Biochemist: The target is a bacterial bifunctional deaminase-reductase C-terminal domain-containing protein from Actinomycetes.

Target sequence: MGRLRYGVIISLDGYARDASGSFAWARPDHDLHSFINEKERDVRTYIYGRGLWETMRYWQNPPRGEVNAPEHDEFATIWQGADKVIVSTTLEPPTEPRTQLWDTLDVDRLAALVGDASTDVSIGGPTLAADALRAGLVDEITAYVMPHVAGGGLPWLPDGFTSELTLREQRTFGSGAVALVYDVTRSAS

Starting minibinder: PKWRVEILSQEGDRADALLINEDDPNKLITKEEVASAVEKYGKPYAVYPAGEGQFVAQVKLKRPLN

The predicted pose of the binder on its target:
Amino acid sequence: MGRLRYGVIISLDGYARDASGSFAWARPDHDLHSFINEKERDVRTYIYGRGLWETMRYWQNPPRGEVNAPEHDEFATIWQGADKVIVSTTLEPPTEPRTQLWDTLDVDRLAALVGDASTDVSIGGPTLAADALRAGLVDEITAYVMPHVAGGGLPWLPDGFTSELTLREQRTFGSGAVALVYDVTRSAS
Amino acid sequence: PKWRVEILSQEGDRADALLINEDDPNKLITKEEVASAVEKYGKPYAVYPAGEGQFVAQVKLKRPLN
């Protein structure tokens, strides 16, 4: 019933993090962040590797100011309401609610989790998503392309991966960012 | 833990400030730490993760930057 999504903010040249490990250039403006929230409202499970989990656990208790952007607070609410699966052998059990640890990203276990879900599941981070992409389990790929050329870093797609895609949705934003939403086209085999 | 501050951009009365903790790549910044780090510039209204030990604070400036 649910679908497995892979969505990531990337540089124009296809990196999720630059060579320094930074993604400071990936900060969304109001319109982009609101669009991301629109997409994410249907997600009730997030799957992360340890590295991205350490980043995303920010959203459990984000700093909130007197004058906070509504889209920032909305994403925190979406994220807090979702279940989180962290794939790691090194992470101590998290104290955050709605979390569980998996030792590995077992393809059969992932397929079962997605098949049993009533809503969509999001897999985050290029390293972990590479396994799901190669296994043919990803149903939707979204690129949020920033107007930035990183020149190197962590590629958003695995080396040698090929697939046919069908454009479902595209949108441009005042910042120069572009959202591209693709269905992954699968052949019966 | 101290946060190094680097101004990334300015547009009008708003600026983006990169906040870096070089000692702990997994450190999550607190509301108090954001406010303290950007105090001389203005008041933060949003914070986003930006990398290991890195966050971007969006700041309403109390005066123009140099």

Structural biologist: All structures and binding effects here are predictions, so experiments might show something different.

Biochemist: What does P49V do in the binder?

Structural biologist: It ranks far lower than the starting sequence. P49, in the third strand, rests against target F23, T55 and Y58. With valine, the binder cannot be placed reliably, so a similarly sized hydrophobic residue apparently cannot replace the proline ring.

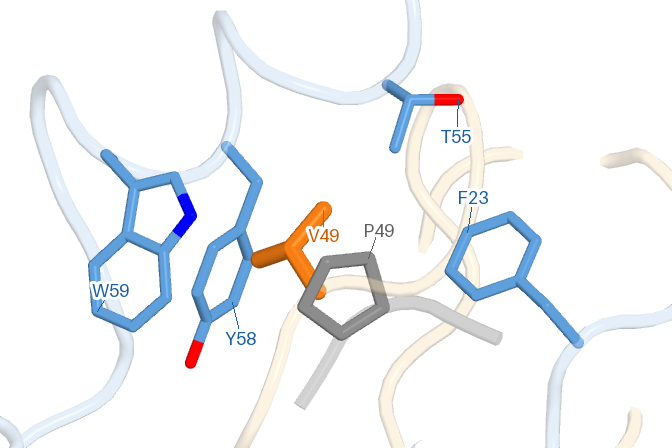
P49V overlaid on the parent pose, with the old side chain gray, the new one orange, and target F23, T55, Y58 and W59 blue. Dashes in these pictures mark polar contacts in a single prediction; the text counts only contacts that most of the models share.

Biochemist: And I29Q?

Structural biologist: It is expected to reduce affinity greatly. This loop isoleucine only grazes target P63, yet the variant has no dependable pose. That contact hardly explains the loss; perhaps isoleucine supports the binder's own fold.

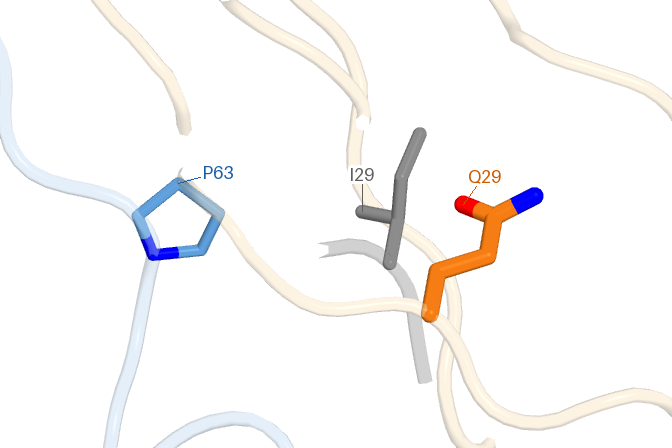
I29Q overlaid on the parent pose, beside target P63.

Biochemist: How does P49Y fare?

Structural biologist: It ranks far lower, with no convincing bound arrangement. Tyrosine may be too bulky for proline's place against target F23, T55 and Y58.

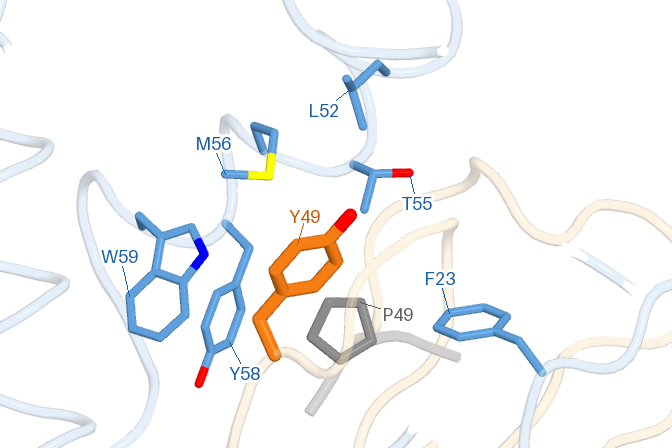
P49Y with target residues including F23, T55, Y58 and W59.

Biochemist: What about L18Y together with K43T?

Structural biologist: The pair ranks lower. In the parent sequence, second-strand L18 brushes target A24, while third-strand K43 forms a salt bridge with target E66. Threonine lacks that charge and tyrosine adds bulk, but the new pose is uncertain and their effects cannot be separated.

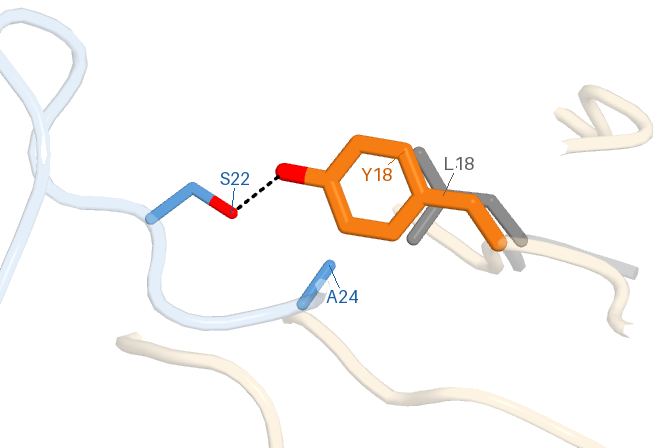
L18Y with target S22 and A24.

Biochemist: What happens with P49W?

Structural biologist: Affinity is expected to fall sharply, and no trustworthy pose emerges. The large indole probably cannot fit where proline meets target F23, T55 and Y58.

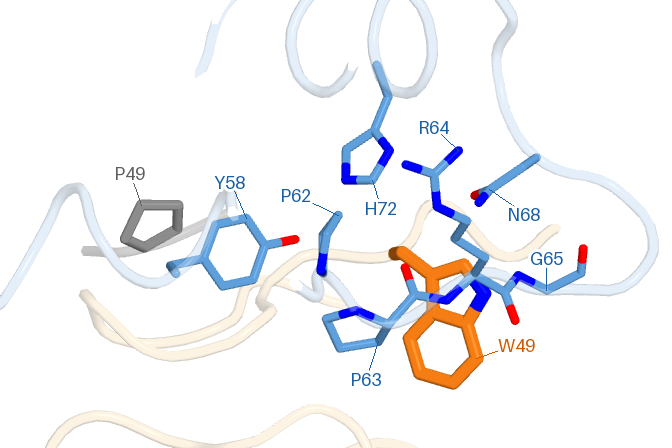
P49W overlaid on the parent pose, with target residues including Y58, P63 and H72.

Biochemist: And K43R?

Structural biologist: It ranks about the same, so the parent sequence stays. Arginine keeps the positive charge but loses the salt bridge to target E66 and finds no lasting partner. Binder P49 also loses its packing against target F23. Neither contact seems essential.

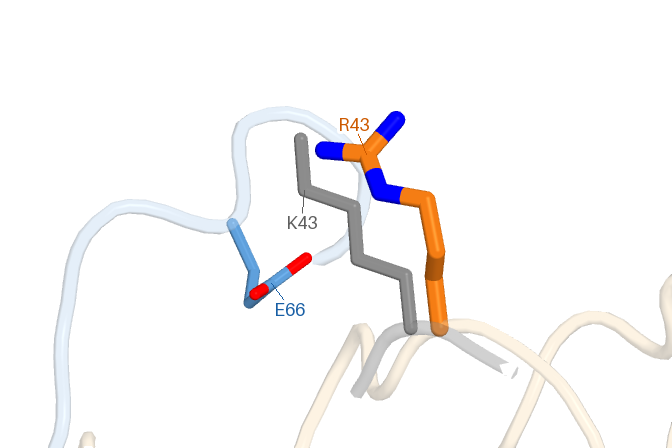
K43R with target E66.

Biochemist: What does L18V do?

Structural biologist: It ranks far lower, leaving the binder's placement unresolved. Leucine's marginal contact with target A24 does not account for this, though the shorter valine might disturb packing within the binder.

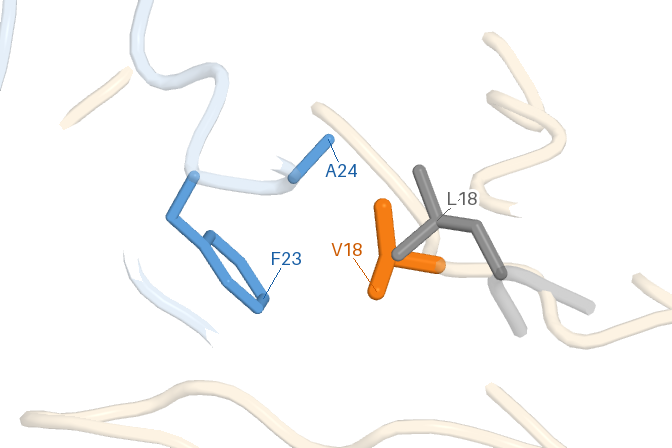
L18V with target F23 and A24.

Biochemist: How about K43E with A50W?

Structural biologist: Together they are expected to reduce affinity greatly. Third-strand A50 lies against target A24, and its backbone hydrogen-bonds to target S22 and the F23 backbone. Tryptophan could crowd this close approach, while glutamate could repel target E66. No reliable pose results, and either mutation could be responsible.

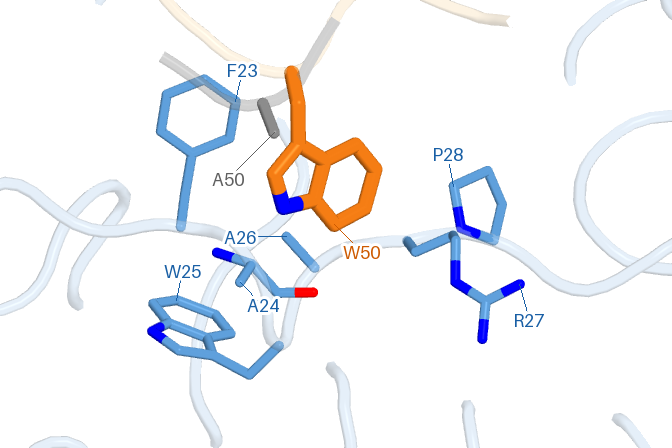
A50W with target residues F23 through P28.

Biochemist: And P49I?

Structural biologist: This variant ranks far lower and has no well-defined binding mode. Like valine, isoleucine branches near the backbone, which may fit poorly against target T55 and Y58.

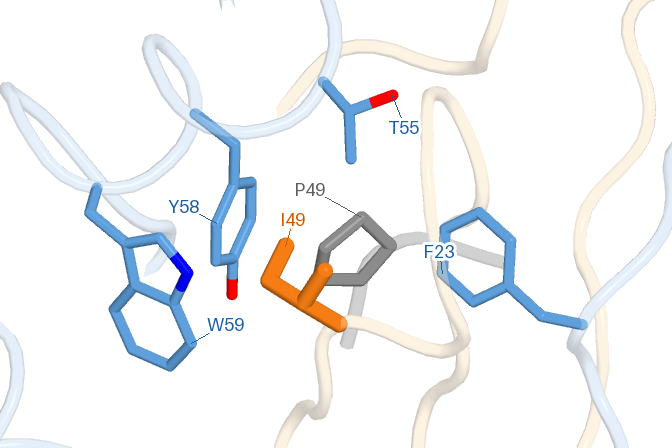
P49I overlaid on the parent pose, with target F23, T55, Y58 and W59.

Biochemist: What about P49K?

Structural biologist: It is expected to reduce affinity sharply, again without a credible pose. Lysine brings a flexible, charged chain to a largely aromatic patch. Since branched, aromatic and charged replacements all fare badly, I infer that proline's compact shape or backbone constraint matters.

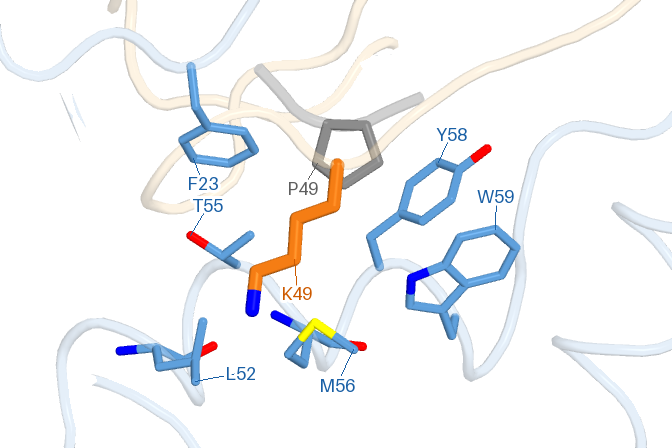
P49K overlaid on the parent pose, with target residues including F23, T55, Y58 and W59.

Biochemist: What does the binder mutation Q58V do?

Structural biologist: It is expected to enhance affinity, and the variant becomes the parent sequence. The fourth-strand glutamine has no persistent target contact, whereas valine packs against target R27, plausibly using the hydrocarbon portion of that arginine. Valine also suits strands.

Elsewhere, binder Y48 gains contact with target R27, and binder Q54 hydrogen-bonds to target S22. Binder P49 trades target F23 for W59. The benefit may therefore be spread across the interface.

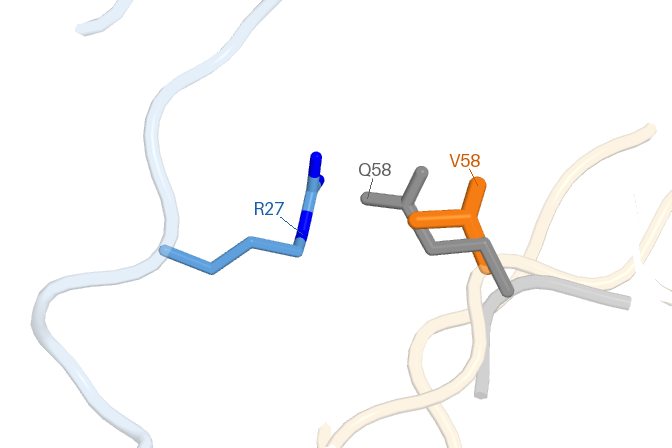
Q58V with target R27.

Biochemist: On that parent sequence, how does P44F fare?

Structural biologist: It ranks higher and is carried forward. This third-strand proline only skims target G65 and E66, while phenylalanine lies against the target loop at P63, R64 and G65. Its broad ring probably covers the loop better. That apparently outweighs losing binder Y45's packing with target A69 and a backbone hydrogen bond between binder A50 and target A24.

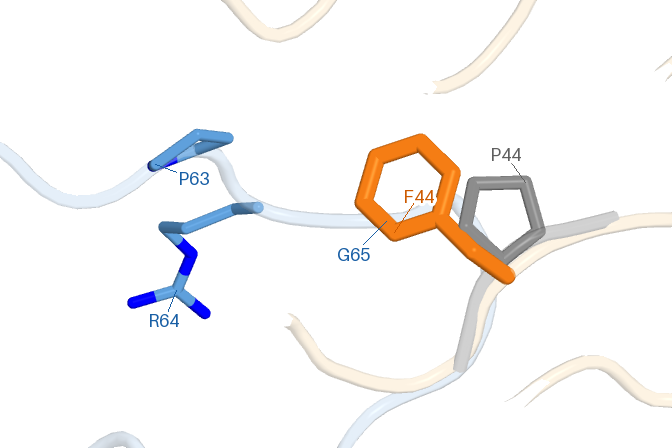
P44F with target P63, R64 and G65.

Biochemist: What about A35E with Y45I?

Structural biologist: The pair is expected to enhance affinity, and both join the parent sequence. Position 35, in the binder's first helix, makes no sustained target contact before or after. Third-strand Y45 packs against target V67, whereas isoleucine only brushes target G65, V67, N68 and A69. These contacts do not explain the gain, and neither mutation can be credited alone.

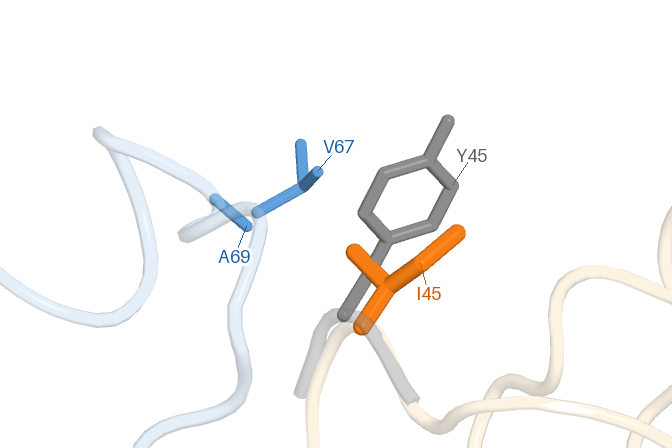
Y45I with target V67 and A69.

Biochemist: And F44S?

Structural biologist: It ranks far lower, so phenylalanine stays. Packing against target P63, R64 and G65 gives way to a glancing contact with V67, and binder K43 stops packing against target E66. Small, polar serine presumably cannot supply the surface that the ring offers this loop.

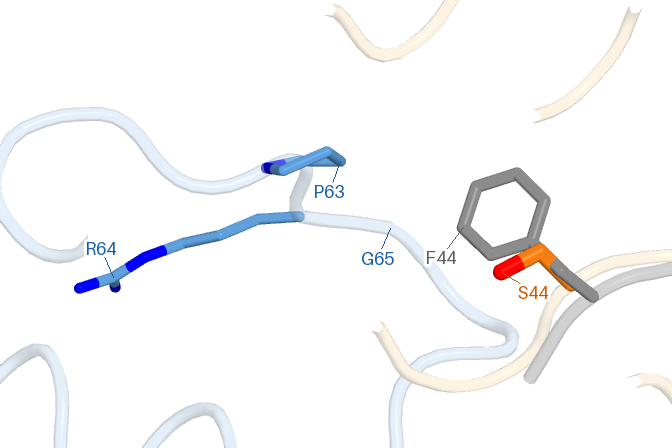
F44S with target P63, R64 and G65.

Biochemist: What does K43Q do?

Structural biologist: Predicted affinity is essentially unchanged, and the parent sequence keeps lysine. Glutamine gives up the packing and salt bridge with target E66 without forming a stable substitute. As with K43R, this suggests the bridge adds little, as is common where water competes for charged groups.

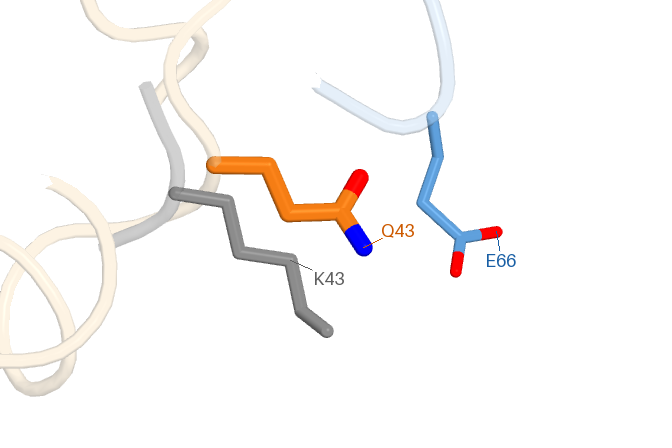
K43Q with target E66.

Biochemist: And A50Q?

Structural biologist: It ranks lower and is not kept. Glutamine still packs against target A24 and hydrogen-bonds to its backbone, but alanine's backbone bonds to target S22 and F23 disappear. So do binder Q54's bond to target S22 and binder K43's packing with target E66. The longer side chain may shift the strand away from its close backbone pairing.

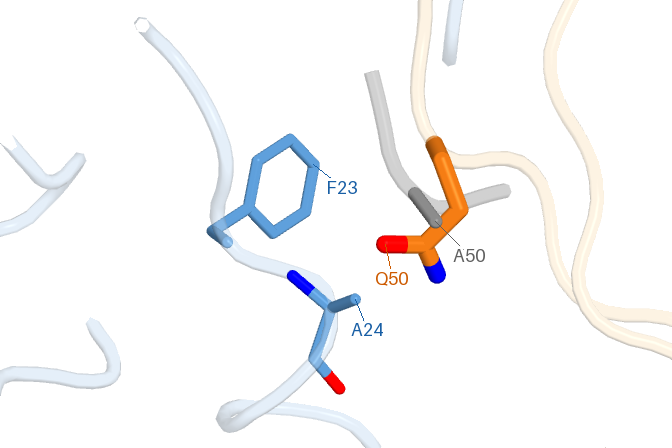
A50Q with target F23 and A24.

Biochemist: Which design is best overall?

Structural biologist: The variant carrying A35E, P44F, Y45I and Q58V. It ranks far higher than the start, and its interface is predicted with confidence.

Final sequence: PKWRVEILSQEGDRADALLINEDDPNKLITKEEVESAVEKYGKFIAVYPAGEGQFVAVVKLKRPLN

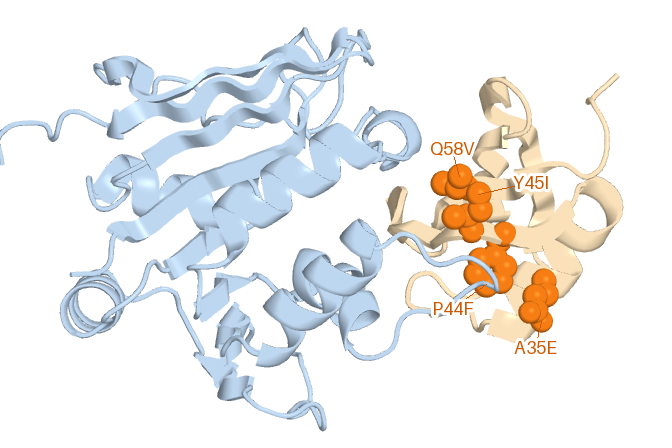
The final complex, with the target pale blue, the binder pale orange and side chains that differ from the start as orange spheres.

Biochemist: What does this target want from a binder?

Structural biologist: The predictions favor an interface centered on the binder's third strand. They prefer a broad ring at 44 against target P63 to G65, proline at 49 against target T55, Y58 and W59, and a small alanine at 50 whose backbone bonds to target S22 and F23. On the fourth strand, they favor a compact hydrophobic valine at 58 against target R27.

Other modelled contacts are untested by mutation. Binder V47 uses its backbone to hydrogen-bond with target Y58 and H72. Binder Y48 sits among target R27, P28, H33, W59 and H72, and binder D16 forms a salt bridge with target R27.

Position 43 tolerates arginine or glutamine, while binder E35 and I45 are supported only as a pair. The predictions argue against replacing P49, putting serine at 44 or enlarging A50. They also favor keeping binder L18 and I29, even though both have little contact with the target.